Designing a minibinder against a Lentilactobacillus DUF4828 protein

The target is a DUF4828 domain-containing protein from Lentilactobacillus.

Target sequence: MRKRSFFIFMVSFLISLFHTKRTPKHRPDPADPMFFVGTWQFKDHRERVHRLEIDPDLKLLIDGKDMSAKVSLLTRYELSYVDKFGYKLEIRGNEARPIKFYDESENYTYDLQSANEIEQSN

Starting binder: SYEEALLAAAERAESPELAREILEAAAFVRRNREEFERRRAAQPDPAARERVYNEFIREIGRQVGGSVVREIQYGRIDLEQ

This is the structural model for those sequences.
Amino acid sequence: MRKRSFFIFMVSFLISLFHTKRTPKHRPDPADPMFFVGTWQFKDHRERVHRLEIDPDLKLLIDGKDMSAKVSLLTRYELSYVDKFGYKLEIRGNEARPIKFYDESENYTYDLQSANEIEQSN
Amino acid sequence: SYEEALLAAAERAESPELAREILEAAAFVRRNREEFERRRAAQPDPAARERVYNEFIREIGRQVGGSVVREIQYGRIDLEQ
Repeated sequence: MRKRSFFIFMVSFLISLFHTKRTPKHRPDPADPMFFVGTWQFKDHRERVHRLEIDPDLKLLIDGKDMSAKVSLLTRYELSYVDKFGYKLEIRGNEARPIKFYDESENYTYDLQSANEIEQSN
Repeated sequence: SYEEALLAAAERAESPELAREILEAAAFVRRNREEFERRRAAQPDPAARERVYNEFIREIGRQVGGSVVREIQYGRIDLEQ
């Protein structure tokens, strides 16, 4: 009885794949590079604050230094680079903004904050 | 020199762990300075010399750790000064 149910499920699943209209161009909302553009901050595990800037051309600066990073991936919620030393740098967002920064050189993921929110302190 | 810049950075490091890593980088730089300078000087153009520099920094990261590499990359340590 359960094996017959599994077979019917598998057949229905395959039929469903064909009924998806075979539209490989049905895309989620396109990536918007402006989602990542801005001035961000992260705190390292030594409690130092770093400024992370992404301009409209997706140029990446950290602490005012051009990382000479090349974009390797851009999706709606992920922007990844390879820097001049060959390390991957990955910025991930939630629905609101970028929230995480992964640095392969340290194999560590930092929390990103908006620099404008921090600069409003008193 | 690179070694001098690293030694100065170690004195101002915000944690003992970072200071130790920077000192290890200084020792690595001291041990490898002549080979690095020879490899860089052998390169015919600025782009090739920059690749040798970038490879040297990457090797510091492999031997010592990525924190010192990021201190250099973020400009908190200026090796050219």

All structures and binding outcomes here are computed predictions, not measurements.

What happens to binding when the binder carries Q73I? It is predicted to deteriorate, so the starting sequence remains the working design. Gln73, on the binder's fourth helix, rests against target Met67 and Phe85 and hydrogen-bonds to the Met67 backbone. Isoleucine's side chain cannot make that bond and has a different shape, but the variant has no reliable pose to show what matters.

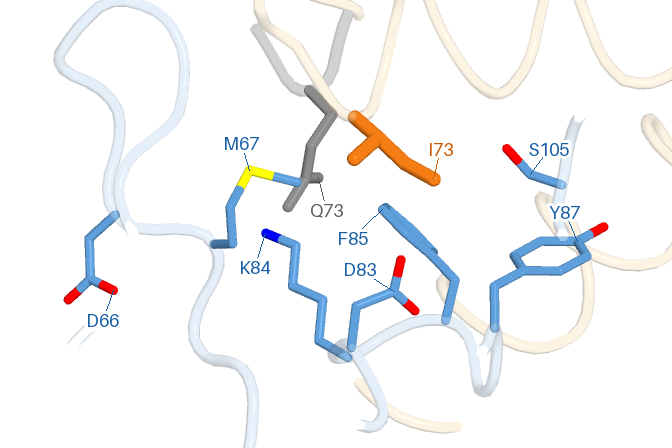
Q73I near target Met67 and Phe85, with the old side chain gray, the new one orange and target residues blue. Dashes in these pictures mark polar contacts in a single prediction; the discussion ignores those that don't recur across predictions.

Would you expect R58T+Y74L to destabilise the complex? No, the modelled complex is greatly stabilised, and both swaps enter the working design. On the binder's third helix, Arg58 lies against target Phe85, which Thr58 only grazes. On the fourth, Tyr74 contacts target His50, Ile62 and Met67, while Leu74 meets Ile62, Lys65 and Met67.

Elsewhere, binder Glu14 and Ser67 gain backbone hydrogen bonds with target Arg46 and Ser105, respectively. Binder Arg70 reaches target Met67, while binder Asn54 leaves target Lys84. The smaller leucine may let the helix settle better, but neither swap is tested alone.

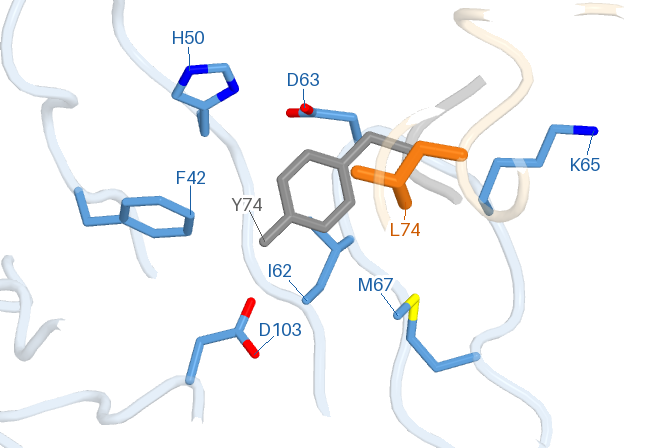
Y74L among target His50, Ile62, Lys65 and Met67.

Is S67D an upgrade over the working design? No, it is a large predicted downgrade and is dropped. Ser67, on the binder's fourth helix, shares a backbone-to-backbone hydrogen bond with target Ser105. The aspartate variant cannot be placed with confidence, perhaps because nearby target Glu106 repels its negative charge.

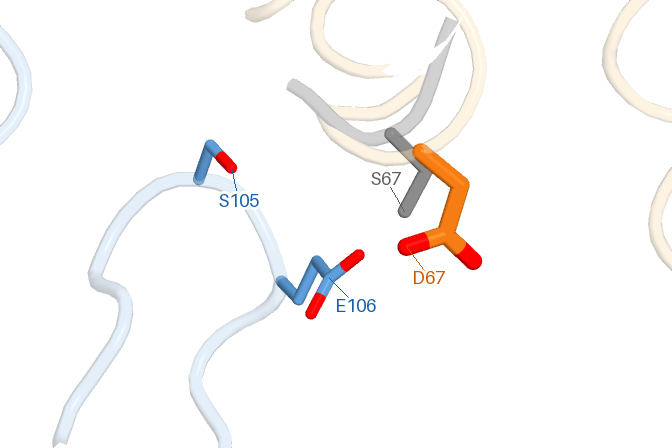
S67D beside target Ser105 and Glu106.

Would the Q73V variant outcompete the working design for the target? No, it is expected to lose heavily, and no dependable pose emerges. Valine is short and branches close to the backbone, so it probably cannot reproduce the reach of binder Gln73 toward target Met67 and Phe85.

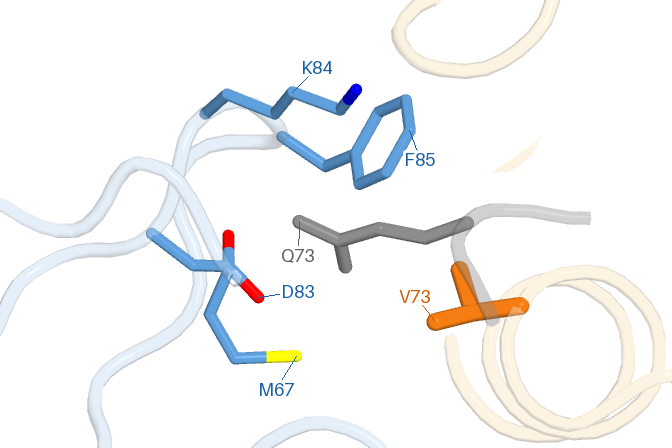
Q73V with target Met67, Asp83, Lys84 and Phe85.

Is the S15Y+G66Y variant worse at binding than the working design? Yes, it is predicted to be far worse. Ser15, in a binder loop, skims target Arg46, and Gly66, on the fourth helix, skims target Tyr87 and Ser105. With two tyrosines, the binder's placement becomes uncertain. A ring replacing glycine could crowd the interface, though this round cannot separate the swaps.

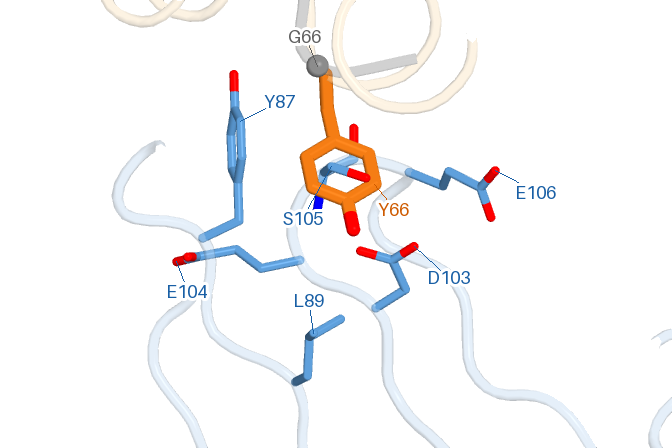
G66Y overlaid on the earlier design's pose, near target Tyr87, Leu89 and Ser105.

How does binding respond to Q73Y? It deteriorates sharply in the prediction, leaving no trustworthy pose. Tyrosine can both pack and hydrogen-bond, but its rigid ring may not fit where the binder's slender Gln73 meets target Met67 and Phe85.

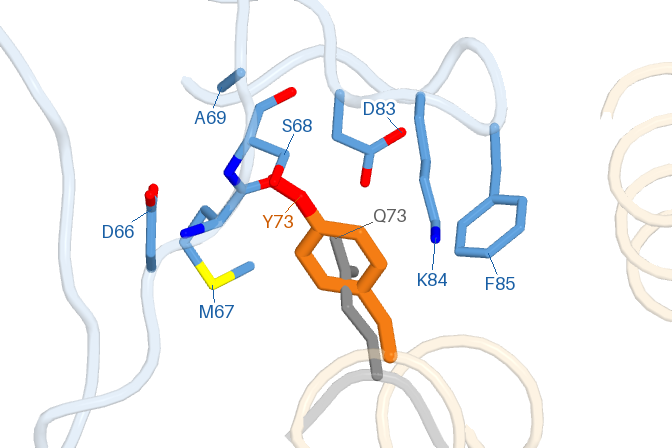
Q73Y near target Met67, Ser68 and Phe85.

Would you expect I57Y+R62Y to destabilise the complex? Yes, the computed complex is much less stable. Both positions lie on the binder's third helix, where Ile57 presses against target Phe85 and Arg62 only brushes target Tyr87. The variant has no convincing pose. Extra bulk against Phe85 is a possible cause, but either swap could contribute.

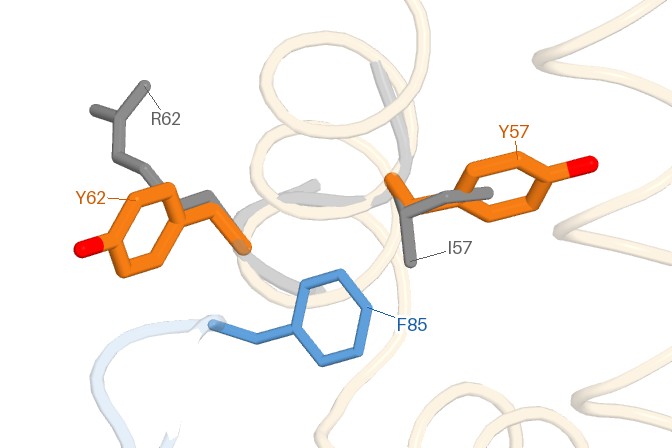
I57Y+R62Y overlaid on the earlier design's pose, with target Phe85.

Is G66A an upgrade for binding? No, it is a steep predicted downgrade, so glycine stays. Binder Ala66 packs against target Tyr87 and Ser105, which Gly66 hardly reaches. Added contact need not help: even a methyl group may hold the fourth helix away from its preferred seat.

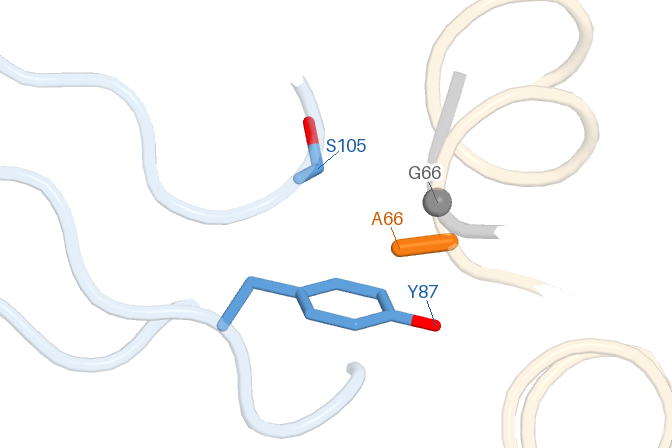
G66A beside target Tyr87 and Ser105.

Would the R76Y variant outcompete the working design? Yes, it is predicted to win by a wide margin, and the swap is carried forward. Arg76, in a binder loop, forms a salt bridge with target Asp63, whereas Tyr76 lies against target Arg48 and His50. A neutral aromatic ring plausibly suits these flat side chains and avoids putting another positive charge near Arg48.

Binder Glu14 and Leu18 also gain packing against target Arg48 and Arg46, respectively, and binder Ser67 hydrogen-bonds to target Glu106. In exchange, binder Glu14 loses its backbone hydrogen bond with target Arg46, and binder Leu74 leaves target Met67.

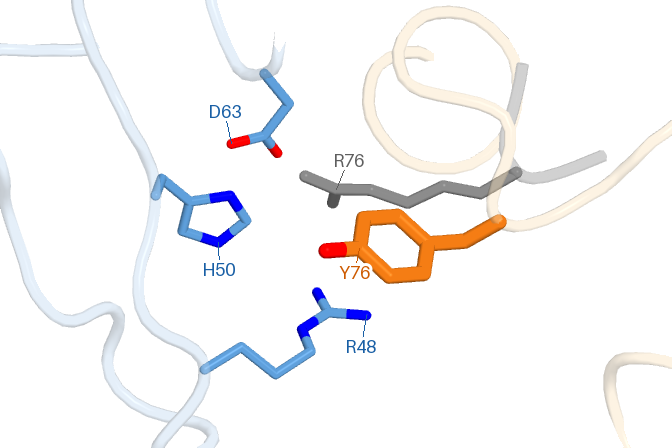
R76Y with target Arg48, His50 and Asp63.

Is the G66S+L74Q variant worse at binding than the working design? Yes, it is computed to be much worse, with no reliable pose. Serine adds a side chain where binder Gly66 approaches target Tyr87 and Ser105. Glutamine puts a polar amide where binder Leu74 rests on target Ile62 and Lys65. Either could account for the loss.

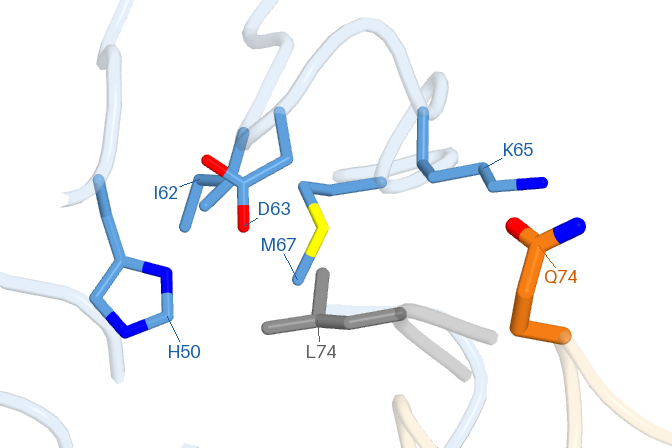
L74Q overlaid on the earlier design's pose, near target Ile62, Lys65 and Met67.

What happens when the binder carries G66N? Predicted binding falls steeply, and the pose becomes uncertain. Together with the alanine result, this suggests that the light contact of binder Gly66 with target Tyr87 and Ser105 marks a spot with little room for a side chain.

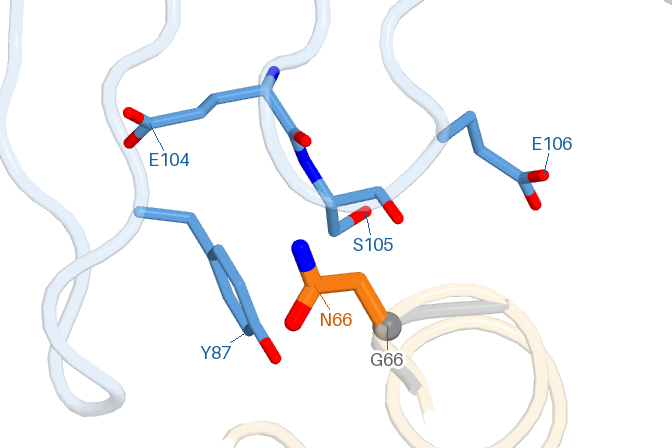
G66N overlaid on the earlier design's pose, near target Tyr87 and Ser105.

Would you expect Q73L to destabilise the complex? Yes, severe destabilisation is predicted, and the variant cannot be placed reliably. In the current working design, binder Gln73 contacts target Met67 and Phe85 without its earlier hydrogen bond. Leucine looks suited to those nonpolar neighbours, so the contacts do not explain this loss.

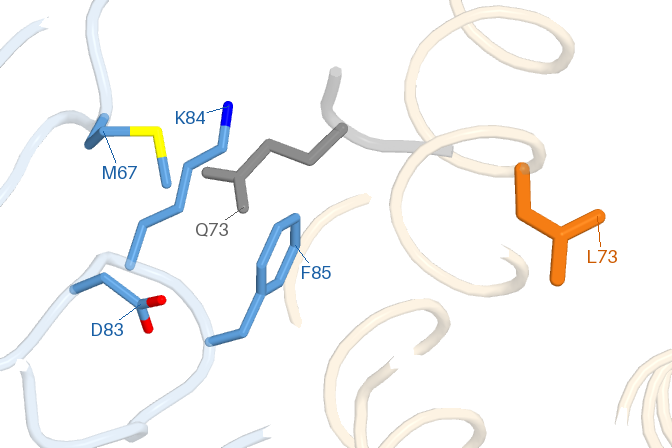
Q73L overlaid on the earlier design's pose, near target Met67 and Phe85.

Is R62L an upgrade over the working design? No, it is a sideways move in predicted binding and is not kept. Arginine and leucine at binder position 62 both merely graze target Tyr87, which suggests that this third-helix site contributes little.

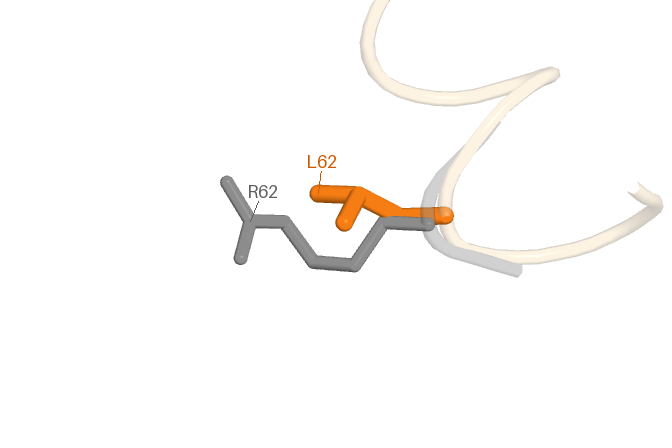
R62L, with no target residue close enough to be drawn.

Would the N54Y+E71V variant outcompete the working design? No, it is expected to lose badly. On the binder's third helix, Tyr54 keeps Asn54's contact with target Phe85 and adds Lys84. On the fourth, Glu71 forms salt bridges with target Arg46 and Arg48, despite sitting near the like-charged target Glu106, while Val71 makes no lasting contact.

Binder Leu18, Ser67 and Tyr76 also lose their contacts with target Arg46, Glu106 and Arg48, respectively, and binder Glu14 nears the like-charged target Asp44. Binder Leu74 regains target Met67 and binder Tyr76 hydrogen-bonds to target Asp63, but these gains do not compensate. The lost salt bridges are a plausible cause, although the swaps are not separated.

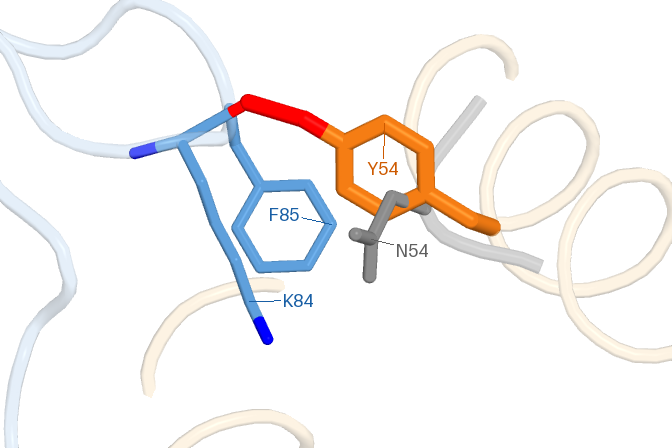
N54Y beside target Lys84 and Phe85.

Is the I57T variant worse at binding than the working design? Yes, it is modelled as far worse. Binder Ile57 and Thr57 both contact target Phe85, so the contacts alone do not explain the drop. The smaller, more polar threonine may cover the aromatic ring less well.

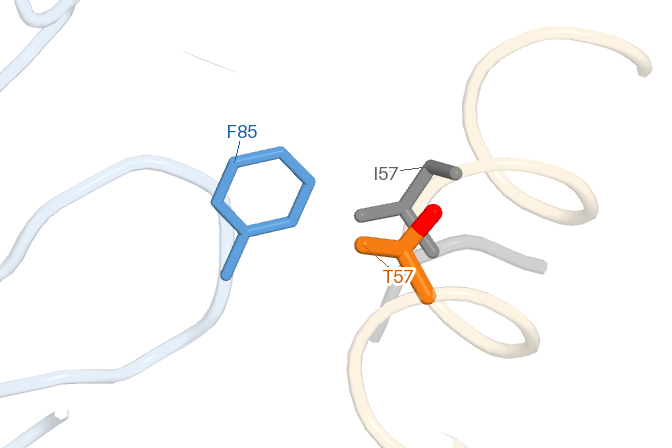
I57T beside target Phe85.

What does Q73N do to binding? It is predicted to weaken it greatly, with no dependable pose. Asparagine keeps the amide of binder Gln73 but is one carbon shorter. Since isoleucine, valine, tyrosine and leucine also lose, the site by target Met67 and Phe85 seems to favor glutamine's combination of length, flexibility and polar tip.

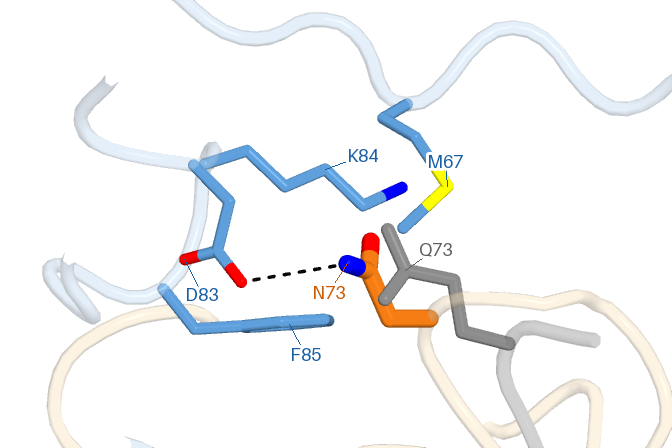
Q73N near target Met67 and Phe85.

Would you expect L74V to destabilise the complex? Yes, the modelled complex is strongly destabilised and its pose uncertain, so leucine stays. Valine is also nonpolar, but it may fall short of target Ile62 and Lys65, which binder Leu74 reaches, and it is less suited to a helix.

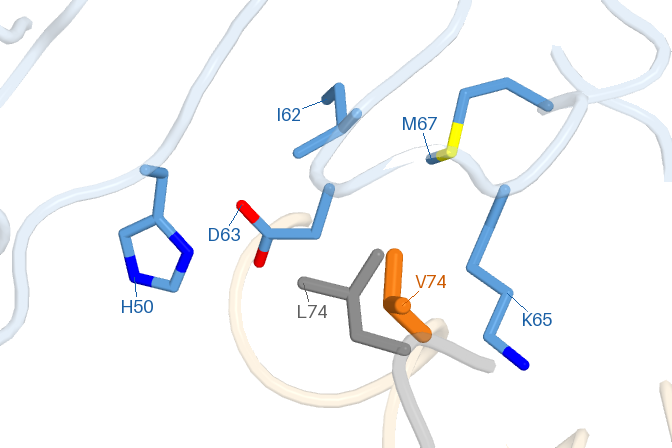
L74V overlaid on the earlier design's pose, near target Ile62 and Lys65.

The best design overall carries R58T+Y74L+R76Y. It is predicted to bind far better than the starting binder, with a confidently modelled interface.

Final binder: SYEEALLAAAERAESPELAREILEAAAFVRRNREEFERRRAAQPDPAARERVYNEFITEIGRQVGGSVVREIQLGYIDLEQ

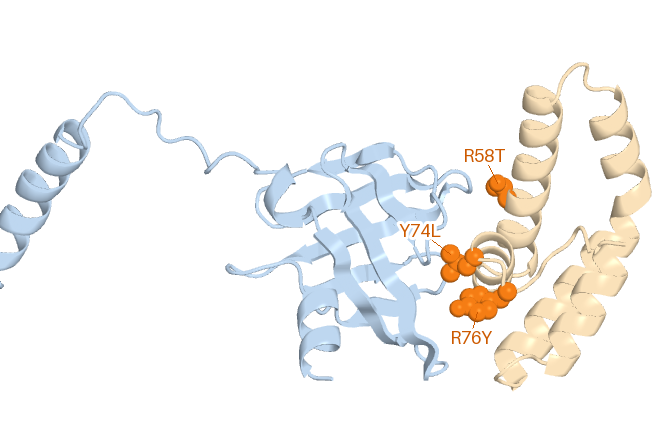
The whole final complex, with the target pale blue, the binder pale orange and side chains that differ from the start as orange spheres.

The predictions favor a binder that covers the target's nonpolar side chains with closely fitting shapes. Binder Asn54, Ile57, Val69 and Gln73 gather around target Phe85, with isoleucine preferred over threonine at 57 and glutamine over every alternative tried at 73. They also favor binder Leu74 against target Ile62 and Lys65, an aromatic Tyr76 against target Arg48 and His50, and glycine at binder position 66.

Complementary charges complete the modelled interface. Binder Arg70 pairs with target Asp83 and Asp103, binder Glu71 with target Arg46 and Arg48, and binder Glu14 with target Arg48, although none is tested alone. On the binder, the predictions argue against adding a side chain at 66, placing aspartate at 67, replacing Gln73 or shortening Leu74, and more tentatively against removing the charge at 71.